Binding this site on a PilZ domain-containing protein from Aeromonas poses a problem of mixed chemistry. Aliphatic and aromatic side chains lie beside charged groups and a glycine-rich loop, so a binder has to cover nonpolar surface while accommodating the polar groups around it.

Target sequence: MSTSEQSEPVGQEKSRYDPALPTGYDWRRHRRFILSGGGYKAQCSRRNWFLELLNPIPYVVVRDIAIGGIGILGAMRLKEGDELVIASPSGEMLRGLVVRSQPDPLFPKLYRTGIRLHRYPTAELFARWQSYIQPQDKADFDHECQVLKQVRGA

Starting binder, a three-helix protein of 70 residues: MSERLRRRIDGLSQRQLRFFIEFVRRYLRRTERYLRMVGSPGRAALREMLEDEARDLREILAEYAAEADA

Predicted starting complex, target first:
């Protein structure tokens, strides 16, 4: 009689915990790309709409990207676990969670915030950042697009 | 200014509006100070963001500050 059945089946349902990433990819760290020109201005809104008056001006600078994350700079005070929606360069809305936020060293009322996307973007969507990728990084960026094709397109 | 934000501001009590407008004034002053600091190379996106913020904050003040001060 397997008396430990409740702990085995429930805790081992990998599909509930699968972030849509293939095994073997180094999901623990994604290659981050610092965007040319210091990034771009984007609109951003919280998923928690109670706080809209605390952020009446929904602009951020998107400073860096990875296949699983976005780095921003903006006036919004954010905490780990907060949800955000951020526009891509072509206007698609990307949803993610704040994983860290800290004051900028030079502009301490602006916050450098790291956001983990809820799911990997398609390679097609990610490729729309191509024009912001620094020339020396383009080969690495193309590689990450291929990784996304395998993750999403397999 | 978005109609959604306008509706939220219009729904504030007089006390709440006064607090909100004081917050907007402080935010604008800070934004303007940061704009004077953003002369460094490689910060064009930050400058654009701060300029757009300042414009939008001034618009809020232009529309609502007199009501807040009544």
């Amino acid at each position: 009689m397997s008396t430990s059945e409740q702990s085995e089946p429930v805790g081992q349902e990998k599909s509930r915990y699968d972030p849509a990433l293939p095994t073997g990819y180094d999901w623990r760290r994604h290659r981050r790309f610092i965007l040319s020109g210091g990034g771009y201005k984007a609109q951003c809104s919280r998923r928690n709409w109670f706080l809209e008056l605390l952020n009446p001006i929904p602009y951020v600078v998107v400073r860096d990207i990875a296949i699983g994350g976005i780095g921003i700079l903006g006036a919004m005070r954010l905490k780990e676990g907060d949800e955000l929606v951020i526009a891509s360069p072509s206007g698609e809305m990307l949803r993610g969670l704040v994983v860290r936020s800290q004051p900028d060293p030079l502009f301490p009322k602006l916050y450098r915030t790291g956001i983990r996307l809820h799911r990997y973007p398609t390679a097609e969507l990610f490729a729309r950042w191509q024009s912001y990728i620094q020339p020396q990084d383009k080969a690495d960026f193309d590689h990450e697009c291929q990784v996304l094709k395998q993750v999403r397109g397999a | 200014m978005s109609e959604r934000l306008r509706r939220r501001i219009d729904g504030l009590s007089q006390r709440q509006l006064r607090f909100f407008i004081e917050f907007v004034r402080r935010y604008l002053r800070r934004t303007e100070r940061y704009l004077r600091m953003v002369g460094s190379p490689g910060r064009a996106a930050l400058r654009e963001m701060l300029e757009d913020e300042a414009r939008d904050l001034r618009e809020i003040l232009a529309e609502y500050a007199a009501e807040a001060d009544a």

Every structure and binding outcome here is a computer prediction, with no measurement behind it. Mutations are always in the binder, and each mutant is compared with the parent sequence, the best design up to that point. Mutations carry forward only when a mutant becomes the new parent.

## Mutant 1: V38A

Binder Val38, in the loop after helix 2, rests against target Phe107. How does V38A alter the way the binder recognises the target?

Result: Predicted recognition worsens sharply, and no reliable bound arrangement emerges. Alanine lacks two of valine's methyl groups and probably covers the aromatic ring less well.

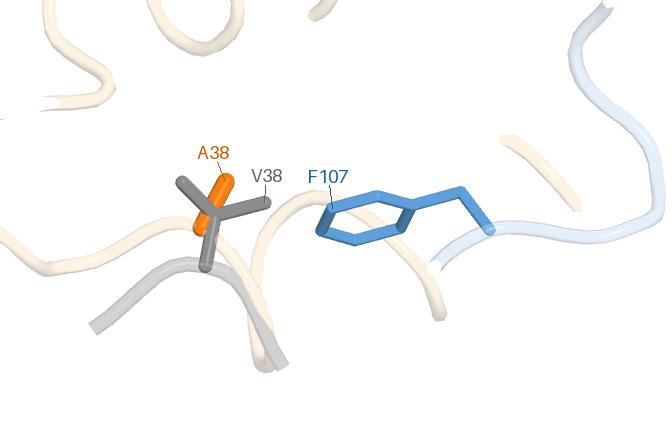
V38A beside target Phe107, with the old side chain in gray, the new one in orange and the target in blue. Only one of the repeated predictions is pictured each time, with dashes for its possible hydrogen bonds; the discussion ignores those that don't recur across predictions.

## Mutant 2: D52S

Binder Asp52, on helix 3, lies against target Lys41 and Tyr59 and forms a salt bridge with the lysine. What happens to binding if D52S is introduced?

Result: Predicted binding decreases greatly, leaving the binder's placement uncertain. In this parent sequence, a small neutral hydroxyl apparently cannot replace the charge pair.

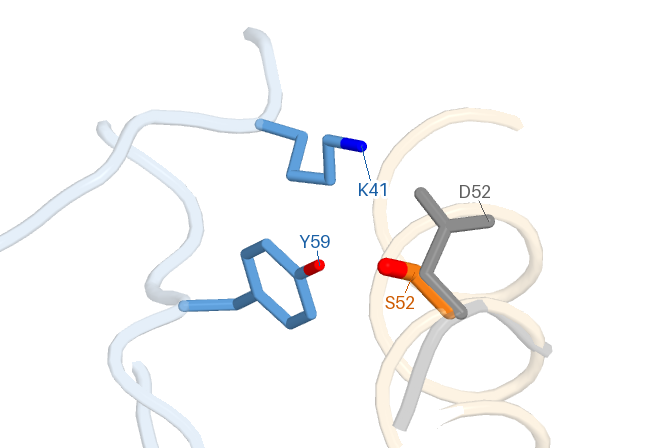
D52S laid onto the parent's pose, near target Lys41 and Tyr59.

## Mutant 3: R43D

Binder Arg43, in the loop before helix 3, only grazes target Leu106 and Phe107. What consequence does R43D have for binding?

Result: Binding is predicted to become stronger. Asp43 forms a salt bridge with target Arg63, although binder Met49 loses contact with target Leu110. An acid probably suits the neighbourhood of that arginine better than a second positive charge does. This mutant becomes the parent sequence.

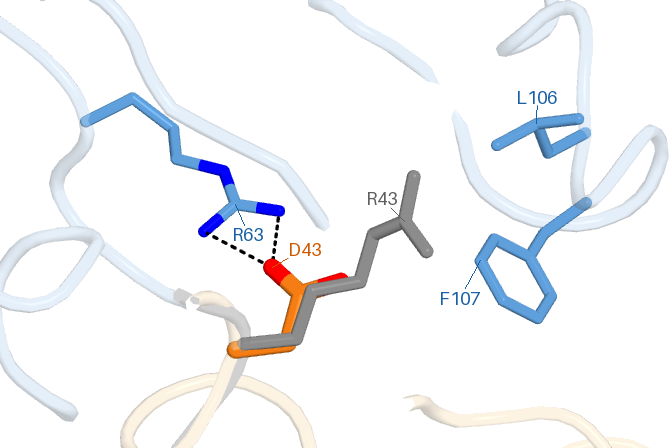
R43D with target Arg63, Leu106 and Phe107.

## Mutant 4: L46V

Binder Leu46, on helix 3, nestles against target Leu73 and Phe107. How would you describe the impact of L46V on binding?

Result: Strongly negative, by prediction, with no dependable model of the complex. Valine is still hydrophobic, but it is shorter and less suited to a helix, so it may fail to reach both partners.

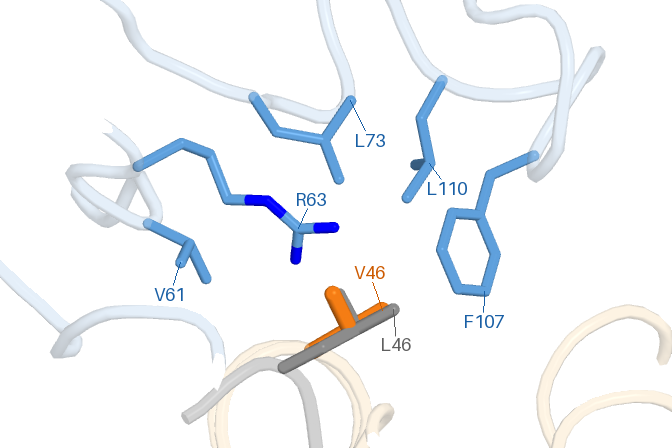
L46V among target Val61, Arg63, Leu73, Phe107 and Leu110.

## Mutant 5: G42S/D52S/E53M/I60M

The binder's loop residue Gly42 brushes target Gly37. On helix 3, Asp52 pairs with target Lys41 and touches Tyr59, Glu53 lies on target Ile57 and Tyr59, and Ile60 just reaches target Pro56 and Ile57. Is G42S/D52S/E53M/I60M worth making?

Result: Probably, yes. A gain in binding is predicted, and this mutant becomes the parent sequence. Ser52 hydrogen-bonds to target Lys41, Met53 covers target Ile57 and Tyr59, and both new residues make backbone hydrogen bonds to that tyrosine. Met60 settles on target Pro56, while Ser42 stays peripheral. Binder Ala45 gains a backbone hydrogen bond with target Gly37, and binder Glu48 loses a salt bridge with target Lys41.

Flexible methionines plausibly suit this nonpolar stretch, though no single mutation can take the credit. D52S is unfavourable alone, so its effect seems to depend on its neighbours.

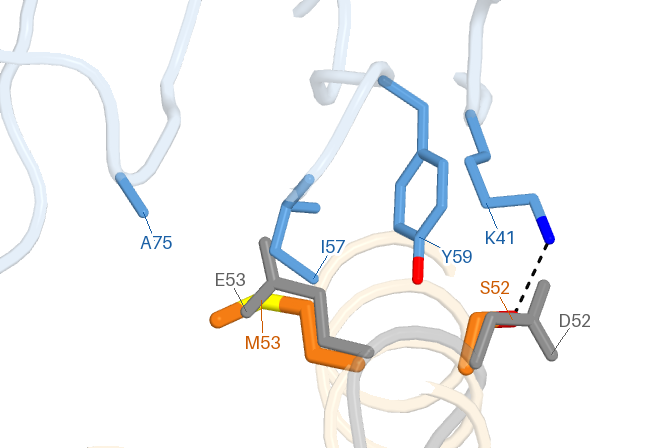
E53M and D52S with target Lys41, Ile57, Tyr59 and Ala75.

## Mutant 6: R4A/L5V/G11S/S52D

On binder helix 1, Arg4 touches target Trp49 and pairs with target Glu52, Leu5 meets target Glu52 and Pro56, and Gly11 has no steady partner. Binder Ser52 hydrogen-bonds to target Lys41 and Tyr59. How does R4A/L5V/G11S/S52D alter recognition?

Result: Modelled recognition is far worse. Ala4 and Ser11 make no lasting contact, and Val5 shifts to target Trp49. Asp52 regains its salt bridge with target Lys41 but lacks the backbone bond to target Tyr59. A looser helix 1 may contribute, though the mutations cannot be separated.

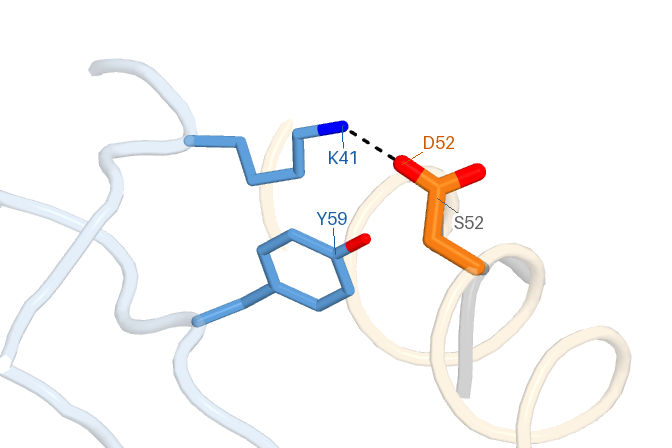
S52D with target Lys41 and Tyr59.

## Mutant 7: F19G/V38A/M53N/E67K

Binder Val38 touches target Phe107, and binder Met53 covers target Ile57 and Tyr59. Phe19 on helix 2 and Glu67 on helix 3 have no steady target contact. What happens to binding with F19G/V38A/M53N/E67K?

Result: Predicted binding decreases. Ala38 only skims target Phe107, Asn53 hardly reaches target Tyr59, and Gly19 and Lys67 remain unengaged. Reduced nonpolar contact is a likely cause, and glycine may also destabilise helix 2.

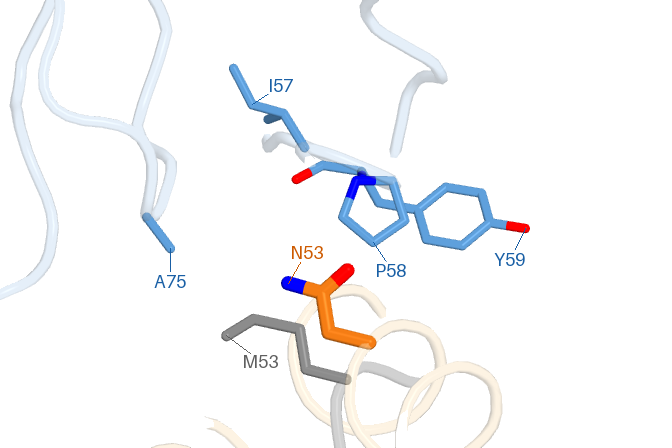
M53N with target Ile57, Pro58, Tyr59 and Ala75.

## Mutant 8: R4A/R8P/S52D/M53I

Binder Arg4 and Arg8 both pair with target Glu52 and contact target Trp49. Binder Ser52 and Met53 make backbone hydrogen bonds to target Tyr59. What consequence does R4A/R8P/S52D/M53I have for binding?

Result: Binding is expected to become much weaker. Ala4 loses contact, Pro8 keeps only target Leu53, and Ile53 keeps only target Ile57. Asp52 pairs with target Lys41, but both backbone bonds disappear. Losing the two arginine salt bridges probably hurts, as may a proline within helix 1.

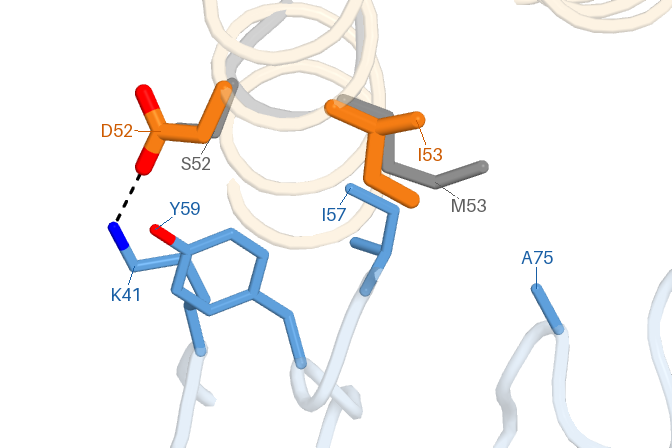
S52D and M53I with target Lys41, Ile57, Tyr59 and Ala75.

## Mutant 9: F23H

Binder Phe23, on helix 2, leans on target Leu54 and Pro56. How would you describe the impact of F23H?

Result: Negligible, according to the prediction, and the parent sequence stays. His23 hydrogen-bonds to the backbone of target Leu54, which may offset the packing it gives up.

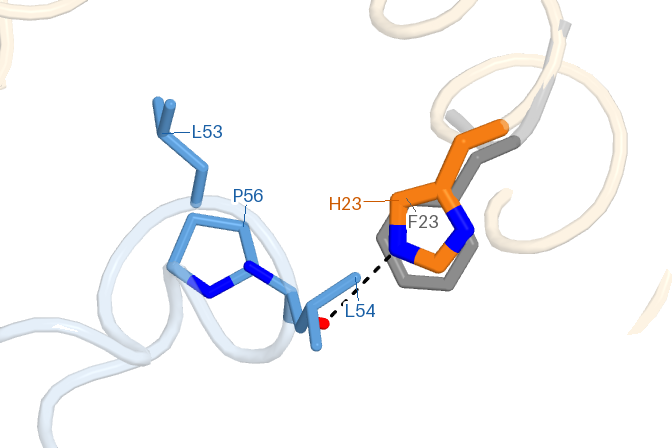
F23H with target Leu53, Leu54 and Pro56.

## Mutant 10: L5Y

Binder Leu5, on helix 1, sits against target Glu52 and Pro56. Is L5Y worth making?

Result: Probably not; binding is predicted to fall. Tyr5 contacts target Leu53 and Pro56 and hydrogen-bonds to that leucine's backbone. However, binder Ser52 and Met53 lose their backbone bonds to target Tyr59, suggesting that the larger ring shifts the binder at the expense of helix 3.

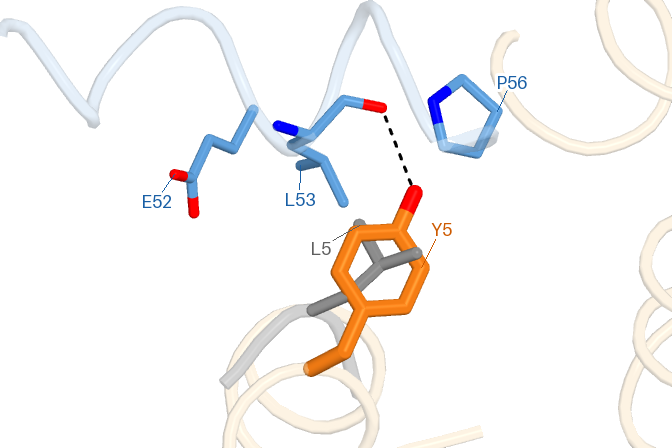
L5Y with target Glu52, Leu53 and Pro56.

## Mutant 11: R4I/I9V/L12K/D43E

Binder Arg4 engages target Trp49 and Glu52, while Ile9 on helix 1 and Leu12 in the following loop graze target Leu53. In this parent, binder Asp43 only brushes target Gly37 and Arg63. How does R4I/I9V/L12K/D43E alter recognition?

Result: Predicted recognition worsens greatly. Glu43 forms a salt bridge with target Arg63, but Ile4 scarcely meets target Leu53, and Val9 and Lys12 have no steady partners. Binder Phe20 also leaves target Leu53. The losses around helix 1 probably outweigh the charge pair.

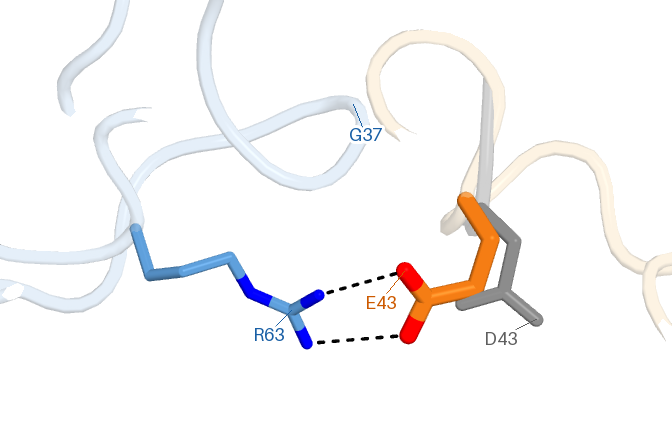
D43E with target Gly37 and Arg63.

## Mutant 12: Y34V

Binder Tyr34, on helix 2, lies along the target loop from Phe107 to Leu110 and hydrogen-bonds to the backbone of target Lys109. What happens to binding if Y34V is introduced?

Result: Computed binding decreases steeply. Val34 touches only target Lys109 and Leu110. Binder Arg30 now bonds to that lysine's backbone, but this apparently cannot replace a broad ring spanning the loop.

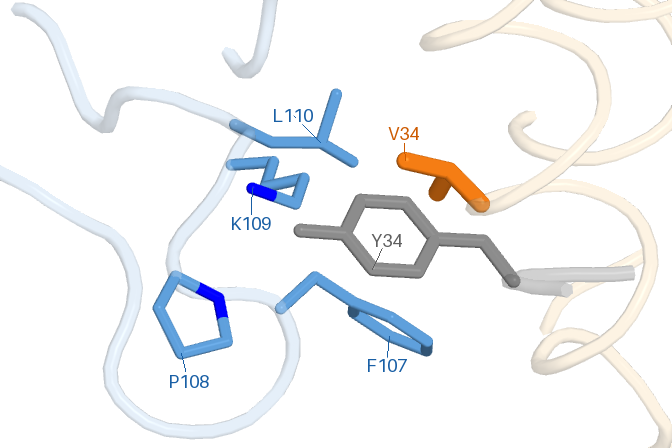
Y34V with target Phe107, Pro108, Lys109 and Leu110.

## Mutant 13: A45Y

Binder Ala45, on helix 3, fits against target Gly38, Gly39, Tyr40 and Val61, and shares a backbone hydrogen bond with target Gly37. What consequence does A45Y have for binding?

Result: Predicted binding becomes far weaker, and the binder finds no convincing position. The two backbones approach closely here, probably leaving no room for a ring.

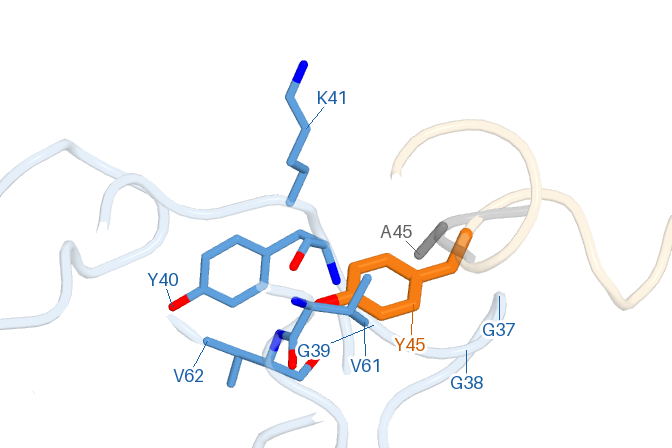
A45Y laid onto the parent's pose, with target Gly37 to Lys41, Val61 and Val62.

## Mutant 14: F20V/F23V/R30Q/L50F

On binder helix 2, Phe20 touches target Leu53, Phe23 touches target Leu54 and Pro56, and Arg30 lies along target Lys109. Leu50 on helix 3 skims target Leu110. How would you describe the impact of F20V/F23V/R30Q/L50F?

Result: Strongly negative, the prediction suggests. Val20 and Gln30 keep their partners, and Phe50 packs against target Phe107 and Leu110. However, binder Val23 and Leu5 both lose target Pro56. Shrinking two aromatic side chains may loosen this patch, though no mutation is isolated.

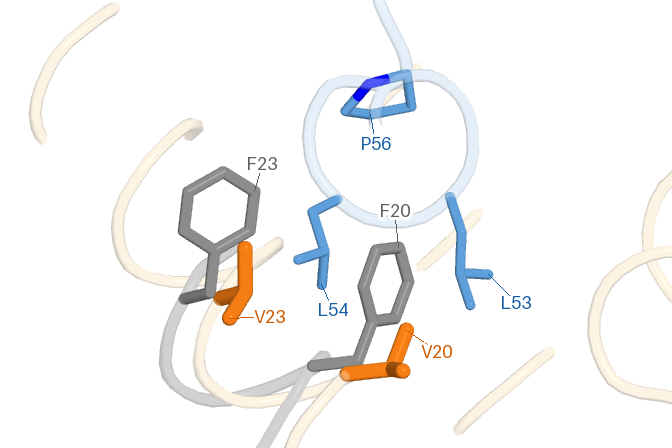
F23V and F20V with target Leu53, Leu54 and Pro56.

## Mutant 15: S2T

Binder Ser2, just before helix 1, lightly touches target Glu52. Is S2T worth making?

Result: Not for binding; little change is expected, and the parent sequence stays. Thr2 has no lasting target contact, consistent with a peripheral position that contributes little.

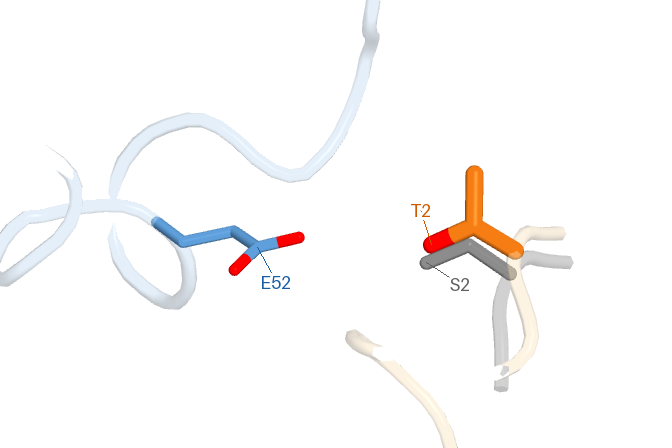
S2T near target Glu52.

## Mutant 16: Y27T/R30S/P41K/M53W

On binder helix 2, Tyr27 covers target Pro56, Ile57 and Ala75, and Arg30 meets target Lys109. The binder's loop residue Pro41 has no steady partner, while its Met53 rests on target Ile57 and Tyr59. How does Y27T/R30S/P41K/M53W alter recognition?

Result: Recognition is predicted to worsen severely. Thr27 and Lys41 make no steady contact, although Ser30 hydrogen-bonds to target Lys109. Trp53 touches target Ile57 and Ala75, and both backbone bonds to target Tyr59 vanish. Removing one ring and adding another plausibly disturbs the seating of helix 3.

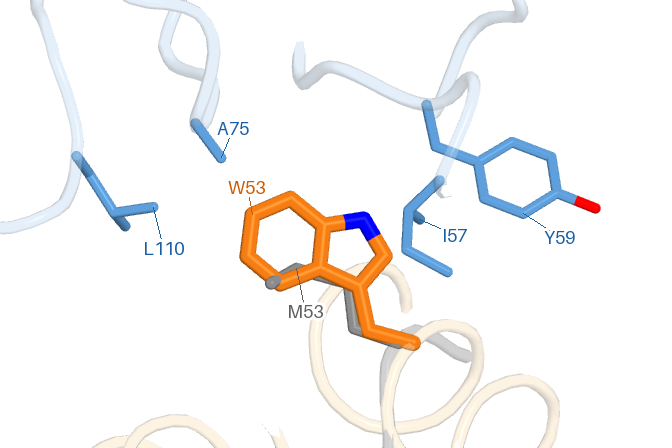
M53W with target Ile57, Tyr59, Ala75 and Leu110.

## Mutant 17: S2K/L5R/M49N/M53D

Binder Met49, on helix 3, sits among target Tyr59, Val60, Val61, Gly74 and Leu110, and binder Met53 covers target Ile57 and Tyr59. Binder Ser2 grazes target Glu52, and binder Leu5 meets target Glu52 and Pro56. What happens to binding with S2K/L5R/M49N/M53D?

Result: Predicted binding decreases drastically, leaving no trustworthy contacts to inspect. Burying an amide and an acid on a largely nonpolar surface is probably costly, though the other mutations may contribute.

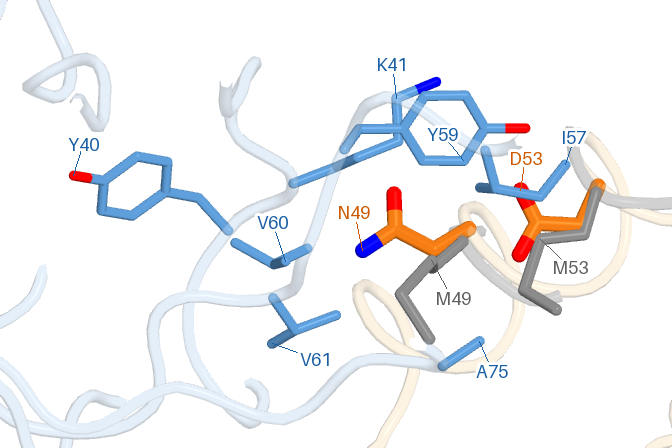
M49N and M53D laid onto the parent's pose, with target residues including Ile57, Tyr59, Val60 and Val61.

## Mutant 18: R4W/Y34Q/L46F/D56W

In the binder, Arg4 engages target Trp49 and Glu52, Tyr34 spans target Phe107 to Leu110, and Leu46 meets target Leu73 and Phe107. Asp56 on helix 3 hydrogen-bonds to target Tyr59. What consequence does R4W/Y34Q/L46F/D56W have for binding?

Result: Modelled binding becomes much weaker, with no well-defined complex. Lost polar bonds, lost aromatic packing and crowding are all plausible, but there are no reliable contacts to distinguish them.

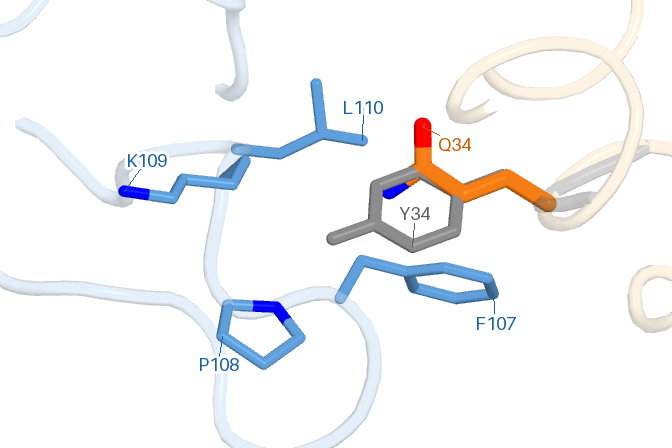
Y34Q laid onto the parent's pose, with target Phe107, Pro108, Lys109 and Leu110.

## The final design and what the target wants

The best design is mutant 5, which carries G42S/R43D/D52S/E53M/I60M and is predicted to bind far better than the starting binder.

Final sequence: MSERLRRRIDGLSQRQLRFFIEFVRRYLRRTERYLRMVGSPSDAALREMLESMARDLREMLAEYAAEADA

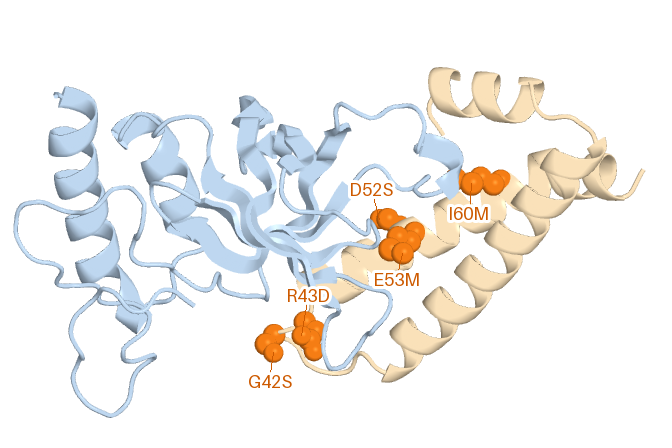
The final complex, with the target in pale blue, the binder in pale orange and side chains that differ from the start as orange spheres.

The predictions favour a closely fitted nonpolar interface. Single mutations give the clearest guidance for the binder: a broad aromatic side chain at position 34, valine over alanine at 38 and leucine over valine at 46, all around target Phe107. Position 45 appears to need a small residue against the target's glycine loop. An acid is favoured over arginine at 43, near target Arg63, although its salt bridge does not persist in the final model.

Combined mutations suggest, less directly, flexible hydrophobic side chains at binder positions 49, 53 and 60, and rings at 20, 23 and 27, with histidine tolerated at 23. They also favour arginines at 4 and 8, facing target Glu52. Binder Ser52 is favoured only together with its accompanying mutations, in an arrangement that provides backbone hydrogen bonds to target Tyr59.

The predictions argue against tyrosine at binder positions 5 and 45, shorter side chains around target Phe107, and polar replacements for binder Met49 and Met53. A new hydrogen bond or salt bridge is no assurance of a predicted gain when contacts elsewhere are lost.